A tryptophan on a short helix is the most distinctive residue of the site studied here, on an SsgA family sporulation and cell division regulator from Streptomyces. Hydrophobic side chains lie nearby, bordered by acidic loops. All structures were computed, and every effect on binding is a prediction drawn from them, not a measurement.

Target sequence: MPITVEQPTGARLLTADEQEVAVPATLRYTSADPQAVHFVFPPWISLDGEEVTWTFARTLLEEGLAAPAVLGNVQVRPYGTARTVVELRAEEGVAAITFPTSALTRFLLSSLRVSG

Starting minibinder, 70 residues: SEEEIEAGLTPEERRGRRQLIRAFERGIERKLRRLRRRGEIKTEEEAERVAERLRRSAKKFNEYLKILDQ

Backbone model:
Amino acid sequence: MPITVEQPTGARLLTADEQEVAVPATLRYTSADPQAVHFVFPPWISLDGEEVTWTFARTLLEEGLAAPAVLGNVQVRPYGTARTVVELRAEEGVAAITFPTSALTRFLLSSLRVSG
Amino acid sequence: SEEEIEAGLTPEERRGRRQLIRAFERGIERKLRRLRRRGEIKTEEEAERVAERLRRSAKKFNEYLKILDQ
């Protein structure tokens, strides 16, 4: 049977005016989809009011904890000494969300235990 | 609508959402001021076109969050 790991995590959204807004997120992994991680954001963060799930390669996240890693329009990299930033590039600018690196590490370790 | 979205939120979530919206709008204004200083925007019509493009990009940010699974 597939196993799902979910980890609530406090994140900070970096806005275009260089301010930070605290945002709750849920980190999700399922052994049924072992190559991917899912970051779930509550409806109020999105302008359309819908829950948002961000799905990308687990290896991008793993590599990005140590050094900048890029796949497509997504970059993951260390952000200071204690946080990791995930950046999404668009025509008009960059959207960025930071997470405690320790939380991402704990999540990846939990996901490894269930990945088989 | 914004009214419908806020009706389903706790007071804390509403404050967070309003903070996000205000920060986004301030970011647009700051970027417009920068472009005017550079001479890249000279009229109000140009400024509004740029502002609308930036708002559409915020919607595409939400779309990117949903479709990176592909």
């Amino acid at each position: 049977m597939p196993i799902t790991v979910e980890q609530p995590t406090g994140a900070r959204l970096l806005t275009a005016d260089e301010q930070e807004v605290a945002v709750p997120a849920t980190l999700r992994y399922t052994s049924a989809d072992p190559q991917a991680v899912h970051f779930v954001f509550p409806p109020w963060i999105s302008l359309d009011g819908e829950e948002v799930t961000w799905t990308f390669a687990r290896t991008l996240l793993e590599e990005g904890l140590a050094a900048p890693a890029v796949l497509g329009n997504v970059q993951v990299r260390p952000y200071g000494t204690a946080r990791t930033v995930v950046e999404l590039r668009a025509e008009e600018g960059v959207a960025a969300i930071t997470f405690p690196t320790s939380a991402l590490t704990r999540f990846l370790l939990s996901s490894l235990r269930v990945s088989g | 609508s914004e009214e419908e979205i806020e009706a389903g939120l706790t007071p804390e979530e509403r404050r967070g959402r309003r903070q996000l919206i205000r920060a986004f709008e301030r970011g647009i204004e700051r970027k417009l001021r920068r472009l005017r200083r550079r001479g890249e925007i000279k009229t109000e019509e140009e400024a509004e076109r740029v502002a609308e493009r930036l708002r559409r990009s915020a919607k595409k940010f939400n779309e990117y969050l949903k479709i990176l699974d592909q």

The starting binder met the target mainly through its second helix. Its Leu9, Glu13, Arg17 and Leu20 surrounded that tryptophan, Trp44, while its Arg26 formed a salt bridge with target Asp17. In the C-terminal loop, binder Leu65 rested on target Val52 and Trp54. Each design was built on and compared with the reference, the best design up to that point. Substitutions always refer to the binder.

F61Y/L68G left predicted binding about the same. In the third helix, Phe61 had grazed target Leu13 and Ile97, and the tyrosine grazed Ile45 instead. In the C-terminal loop, a marginal contact with target Leu88 gave way to one with Thr55. The pose shifted and binder Arg26 lost target Asp17, with no evident net cost. The starting design remained the reference.

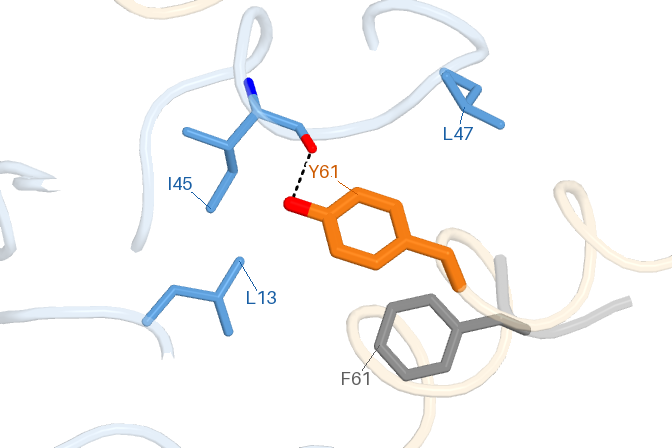
F61Y near target Leu13, Ile45 and Leu47, with the old binder overlaid on the new pose; old side chains are gray, new ones orange and target residues blue. Throughout, dashed lines are the polar contacts of just the one model drawn; the discussion ignores those that don't recur across predictions.

R17Y/G27K weakened predicted binding. Binder Arg17 had lain against target Trp44 and hydrogen-bonded to the backbone of Trp44, Ser46 and Leu47, whereas Gly27, farther along the same helix, had no stable contact. The variant could not be placed reliably. Arginine's guanidinium group can donate hydrogen bonds to several carbonyls at once, which a tyrosine hydroxyl cannot, so the change at 17 was the likelier cause.

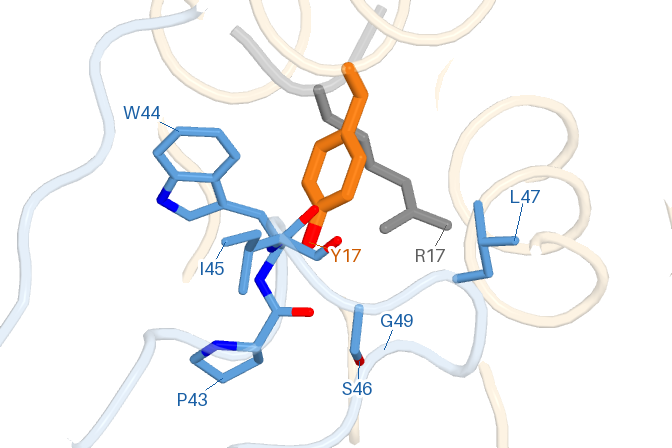
R17Y overlaid on the reference pose, beside target Trp44, Ser46 and Leu47.

Predicted binding was also weaker with R17F/F61Y, and the pose was uncertain. Phenylalanine could in principle stack on target Trp44, but its ring offers no donor to the neighbouring backbone. Since F61Y had been tolerated in another pairing, suspicion fell on the loss of binder Arg17.

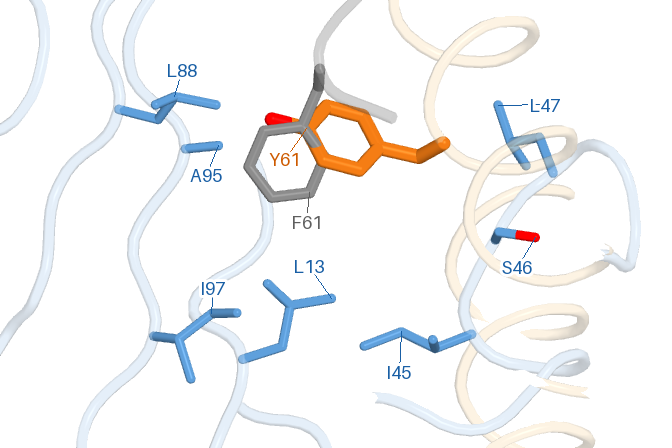
F61Y overlaid on the reference pose, among target Leu13, Ile45, Leu47 and Ile97.

R17I/R53K gave weaker predicted binding, with no dependable placement on the target. The exchange at 53, in the third helix, kept the charge of a residue that had no lasting target contact. Isoleucine at 17, short and nonpolar, probably mattered more, as it could not replace the arginine's hydrogen bonds.

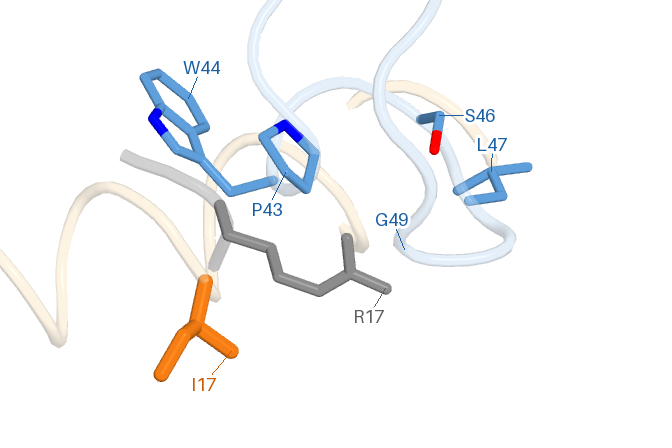
R17I overlaid on the reference pose, near target Trp44, Ser46 and Leu47.

With R17K/L20Y, predicted binding weakened and the pose was unresolved. Lysine retained the charge at 17 but not the broad, planar array of donors. Binder Leu20 had fitted among target Leu13, Val21, Trp44 and Ile45, where a tyrosine might be too bulky. Either substitution could have been responsible, so this design did not settle whether lysine can stand in for arginine.

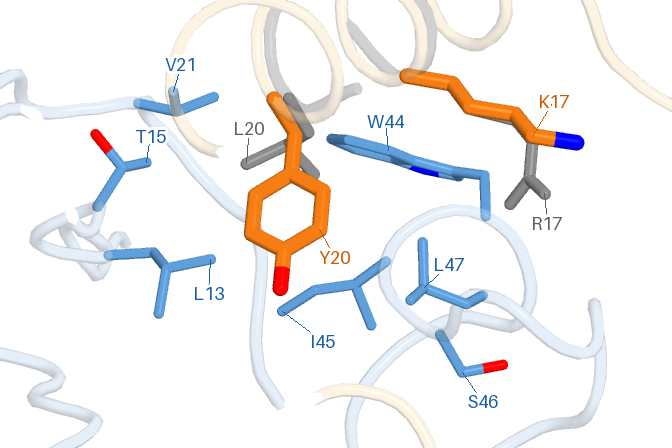
R17K/L20Y overlaid on the reference pose, with target Leu13, Val21, Trp44 and Ile45.

R17Y/L54I likewise made predicted binding weaker, leaving no trustworthy pose. Binder Leu54, in the third helix, had only brushed target Glu92. A similar result for Tyr17 with a different partner strengthened the inference that removing the arginine was the problem.

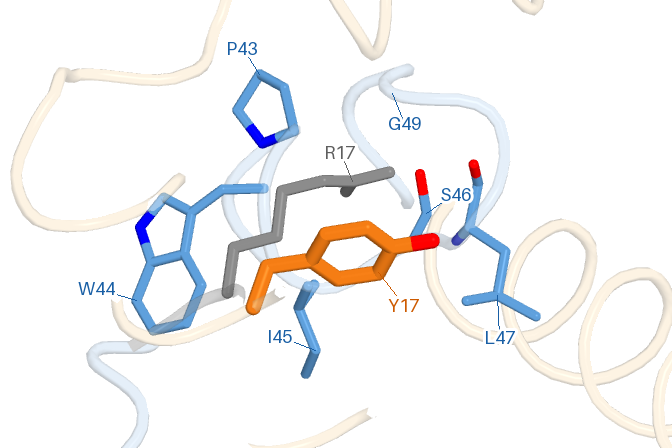
R17Y overlaid on the reference pose, next to target Pro43, Trp44, Ser46 and Leu47.

L54G/K59S made no appreciable difference to predicted binding. Binder Leu54 and Lys59 had made only glancing contacts from the third helix, with target Glu92 and Asp48 respectively, and the smaller replacements lost these. Neither contact seemed to contribute much in this pose, even though the lysine lay near an opposite charge. The reference was unchanged.

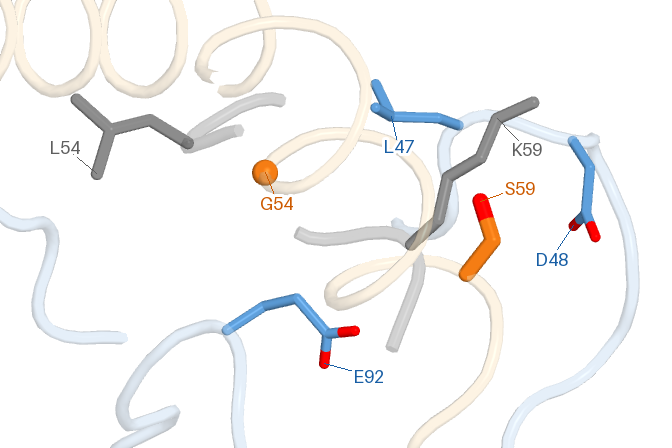
L54G/K59S with target Leu47, Asp48 and Glu92.

For R17W/R53Q, predicted binding was weaker and the binder's position doubtful. Binder Arg53 had no regular partner on the target to lose. Tryptophan at 17 supplied a large ring and an NH group, but presumably could not span the backbone that the arginine had held.

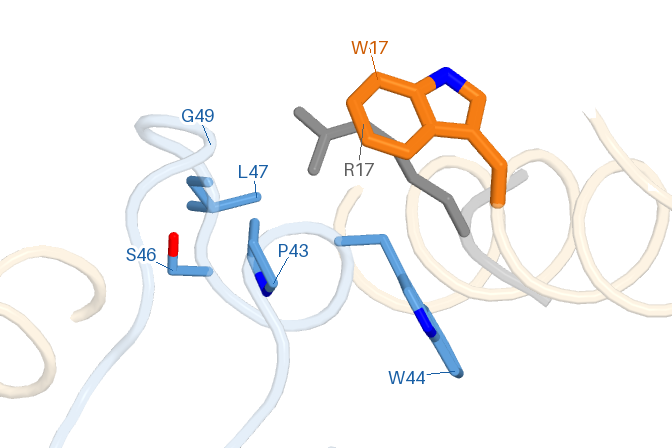
R17W overlaid on the reference pose, beside target Trp44, Ser46 and Leu47.

R17F/Q19F resulted in weaker predicted binding. Binder Gln19 had rested on target Val21, a plausible neighbour for an aromatic ring, but without a reliable pose the new contacts could not be assessed. Any added hydrophobic contact apparently failed to compensate for the hydrogen bonds given up at 17.

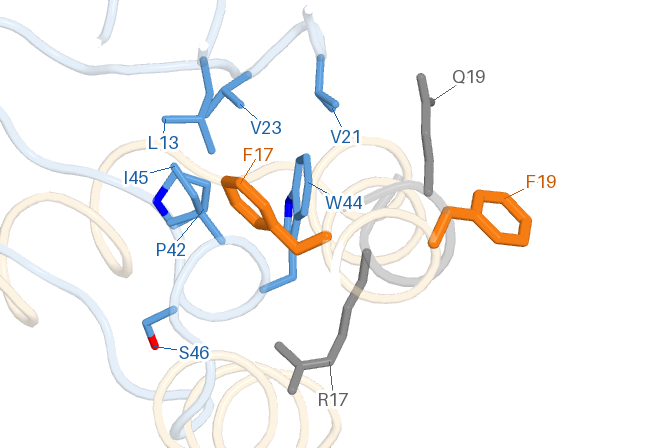
R17F/Q19F overlaid on the reference pose, near target Val21, Trp44 and Ser46.

A23S/L68D strengthened predicted binding and became the reference. In the second helix, Ser23 kept the alanine's packing against target Thr15 and added a hydrogen bond to the backbone of Ala16; a small polar side chain plausibly suited this close approach to a strand. Asp68 gave up the leucine's faint contact with target Leu88 and found no stable partner. The pose also shifted, bringing binder Phe61 against target Ala90, so the gain could not be assigned to the serine alone.

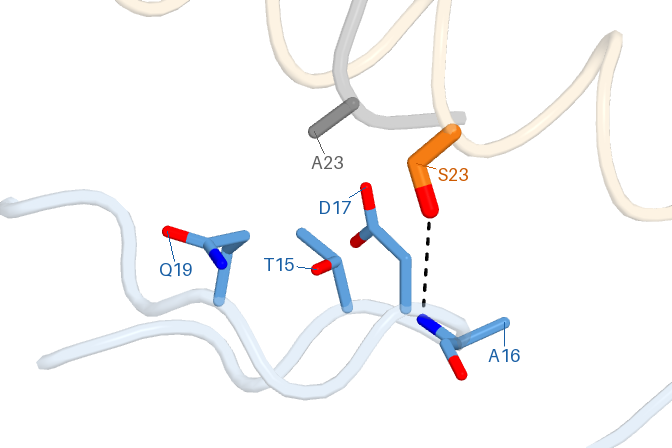
A23S with target Thr15, Ala16 and Asp17.

E13R/F24D made predicted binding much weaker, and no credible pose emerged. In the reference, binder Glu13 lay against target Trp44 and binder Phe24 against target Leu47. One substitution reversed a charge on an already arginine-rich helix, and the other put a carboxylate where a ring had covered a hydrophobic side chain. Both were plausible liabilities, and their effects could not be separated.

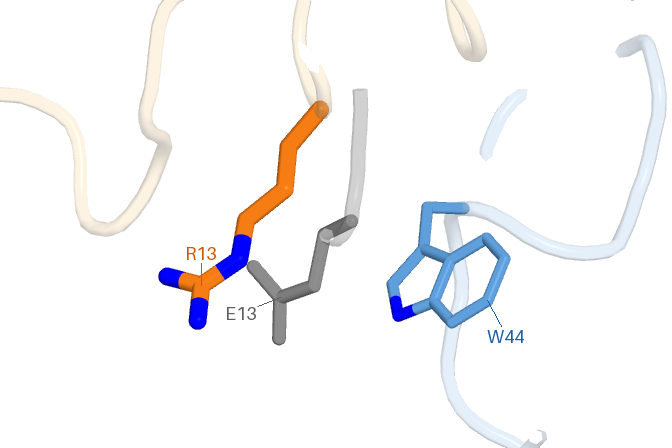
E13R overlaid on the reference pose, beside target Trp44.

Predicted binding was far weaker with R17V/K66F, which also lacked a reliable pose. Valine had neither the reach nor the donors of binder Arg17. Lys66, in the C-terminal loop, had merely skimmed target Thr55, although an effect of the phenylalanine on that loop could not be excluded.

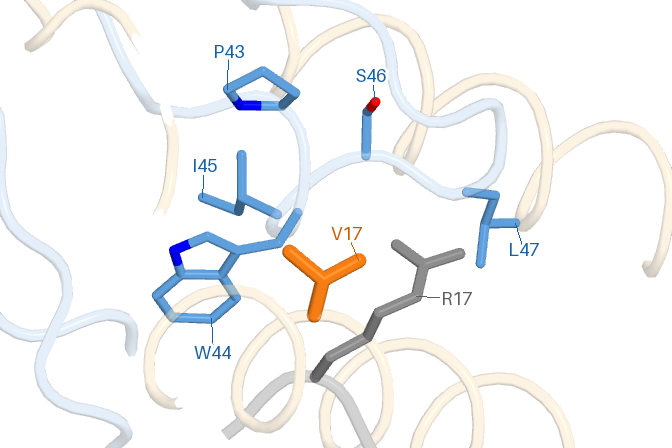
R17V overlaid on the reference pose, near target Trp44, Ser46 and Leu47.

E63L/Y64F produced much stronger predicted binding and was carried forward as the reference. Neither of these loop residues had previously held a stable contact. Now Leu63 nestled among target Ile45, Val52, Trp54 and Ala95, and Phe64 lay against Ile45 and Leu47. Removing a carboxylate and a hydroxyl probably made the segment easier to bury on this hydrophobic patch, though the share of each was unknown. Binder Asn62 also gained hydrogen bonds to the backbone of target Leu47, including one between main chains, and binder Ile5 reached target Asp48.

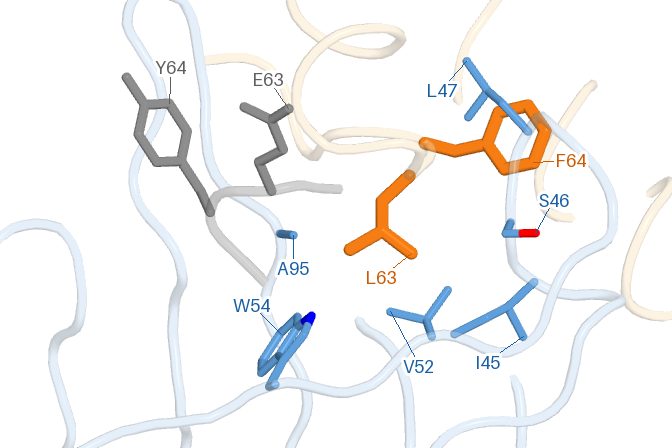
E63L/Y64F among target Ile45, Leu47, Val52, Trp54 and Ala95, with the old binder overlaid on the new pose.

With R17Y/R26W, predicted binding became much weaker. Here a pose was retained, and it showed binder Tyr17 still against target Trp44 but without the arginine's backbone hydrogen bonds. Binder Trp26 touched target Ala16 and Asp17 but could not maintain the salt bridge, and binder Ser23 lost a hydrogen bond to the same aspartate. Packing alone seemed a poor replacement for these polar interactions, even with new contacts from binder Ile5 to target Trp44 and from binder Lys59 to target Leu47.

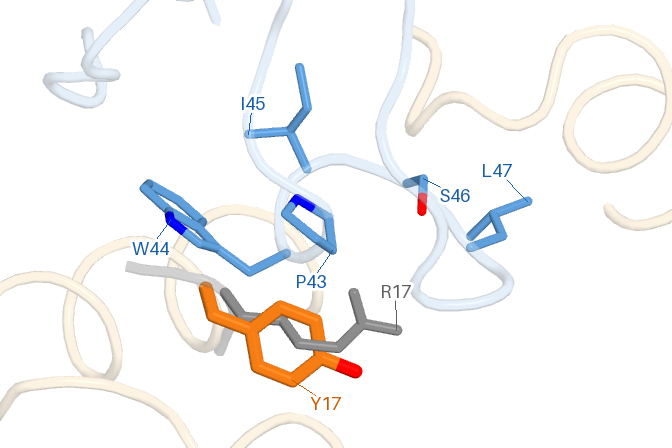
R17Y with target Trp44, Ile45, Ser46 and Leu47.

G16I/N62Y led to weaker predicted binding. In the second helix, Ile16 pressed on target Trp44, which the glycine had only grazed, while binder Leu20 lost contact with that ring. Binder Asn62 had been hydrogen-bonded to target Leu47 and Asp48; the tyrosine abandoned both for Val52, Trp54 and Ala95. Binder Leu63 in turn left target Val52 and Trp54 for Ser46 and Leu47. The loop thus appeared to sacrifice a polar anchor to occupy a patch that was already filled.

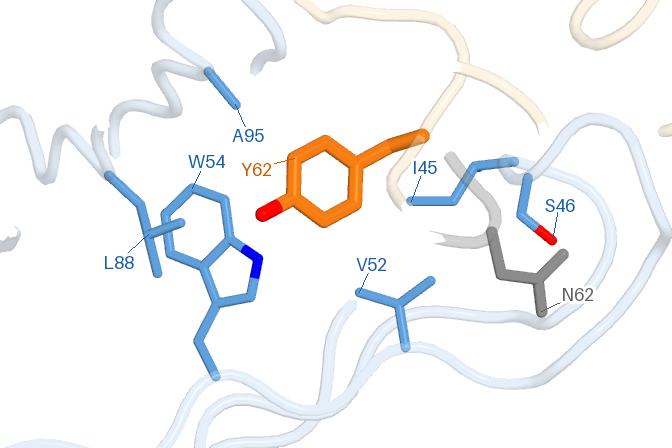
N62Y near target Val52, Trp54 and Ala95, with the old binder overlaid on the new pose.

I5Y/Q19Y also weakened predicted binding. In the first helix, Ile5 had touched target Asp48 and Gly49; the tyrosine kept Gly49, packed against Pro43 and Trp44, and hydrogen-bonded to their backbone. Binder Tyr19 extended the glutamine's contact with target Val21 to Thr15 and the target's own Gln19. Binder Arg30 gained a salt bridge with target Asp17, while binder Leu20 lost Trp44. These mostly added contacts did not explain the decline.

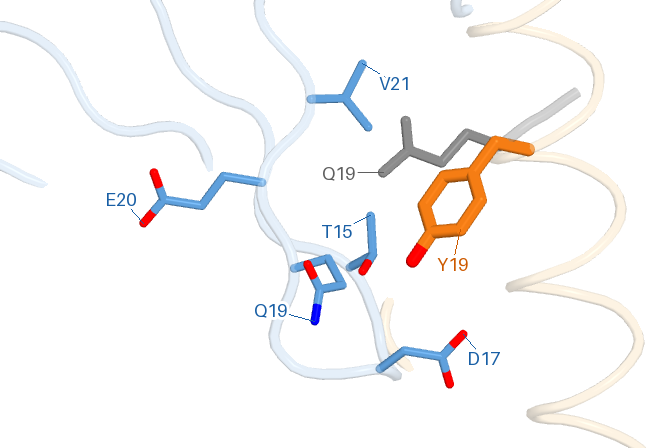
Q19Y with target Thr15, Gln19 and Val21.

Predicted binding was essentially unchanged by L9V/K66A, and the reference stood. In the loop before the second helix, Val9 only just reached target Trp44, against which the leucine had packed, and binder Leu20 again lost that ring. Ala66 dropped the lysine's contacts with target Thr15 and its packing on Val94, but kept Ala16 and the main-chain hydrogen bond to Val94. That bond needs no particular side chain, which may explain the tolerance.

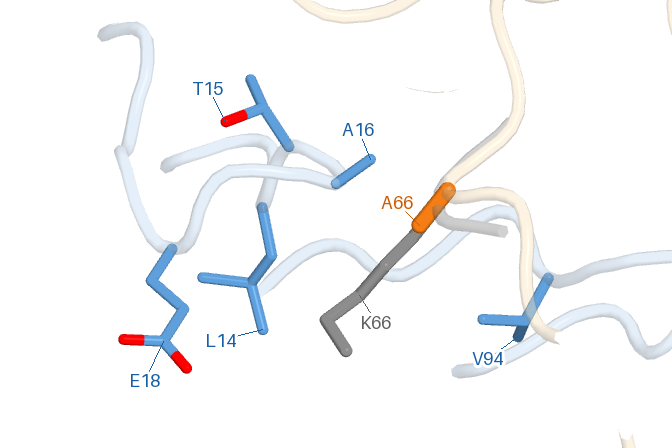
K66A with target Thr15, Ala16 and Val94.

S57E/D68N gave stronger predicted binding and became the reference. In the third helix, Ser57 had scarcely reached target Ala90 and Glu92. The longer glutamate lay along Ala90, Glu91 and Glu92 and hydrogen-bonded to the backbone of the latter two, despite the like charge of Glu91. Binder Asn68 kept the main-chain bond that the aspartate had by then formed with target Glu92, packed against that residue, and added hydrogen bonds to the backbone of Glu91 and Glu92. A neutral amide plausibly suited this acidic loop better than a carboxylate, but neither substitution was tested alone. Binder Lys31 also gained a salt bridge with target Glu92, while binder Leu65 lost target Val94.

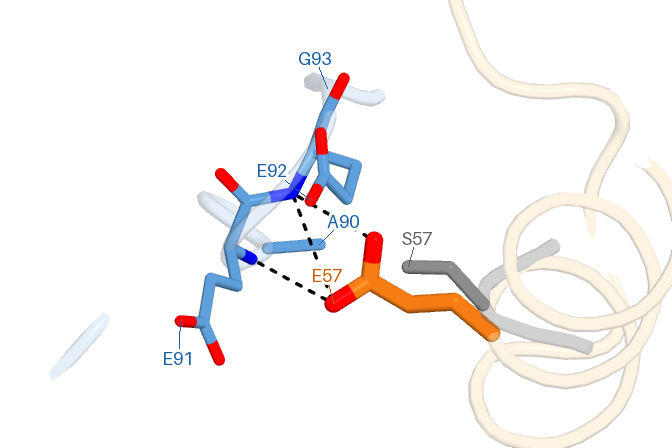
S57E with target Ala90, Glu91 and Glu92.

This design was the best overall. It carried A23S/S57E/E63L/Y64F/L68N, position 68 having passed through aspartate. Its interface was modelled with confidence, and its predicted binding was much stronger than that of the starting design.

Final sequence: SEEEIEAGLTPEERRGRRQLIRSFERGIERKLRRLRRRGEIKTEEEAERVAERLRREAKKFNLFLKINDQ

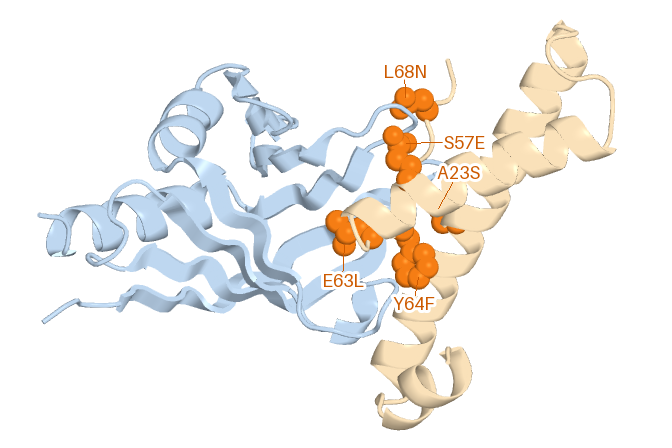
The whole final complex, with the target pale blue, the binder pale orange and side chains that differ from the start as orange spheres.

Taken together, the predictions favor a binder that covers this target's hydrophobic patches and hydrogen-bonds to the backbone around them. They favor arginine at binder position 17, lying on target Trp44 and bonding to the backbone of Trp44, Ser46 and Leu47: every design without it had weaker predicted binding, although each carried a second substitution. They also favor leucine at 63 and phenylalanine at 64 over the patch formed by target Ile45, Leu47, Val52, Trp54 and Ala95, with asparagine at 62 securing the loop. The best design kept leucine at 20, against target Leu13, Val21 and Ile45, and phenylalanine at 24.

At the margins, the predictions favor polar side chains: serine at binder position 23 for the backbone of target Ala16, and glutamate at 57 with asparagine at 68 for that of Glu91 and Glu92. Basic residues at binder positions 26, 30 and 31 complemented target Asp17 and Glu92. Smaller side chains were tolerated at 9 and 66, and at 54 and 59 in the starting pose. The changes to avoid, on this paired and computed evidence, are trading the polar anchors at 17, 26 or 62 for hydrophobic bulk, reversing the charge at 13 while placing an acid at 24, and adding aromatic rings at 5 and 19 merely to enlarge the contact.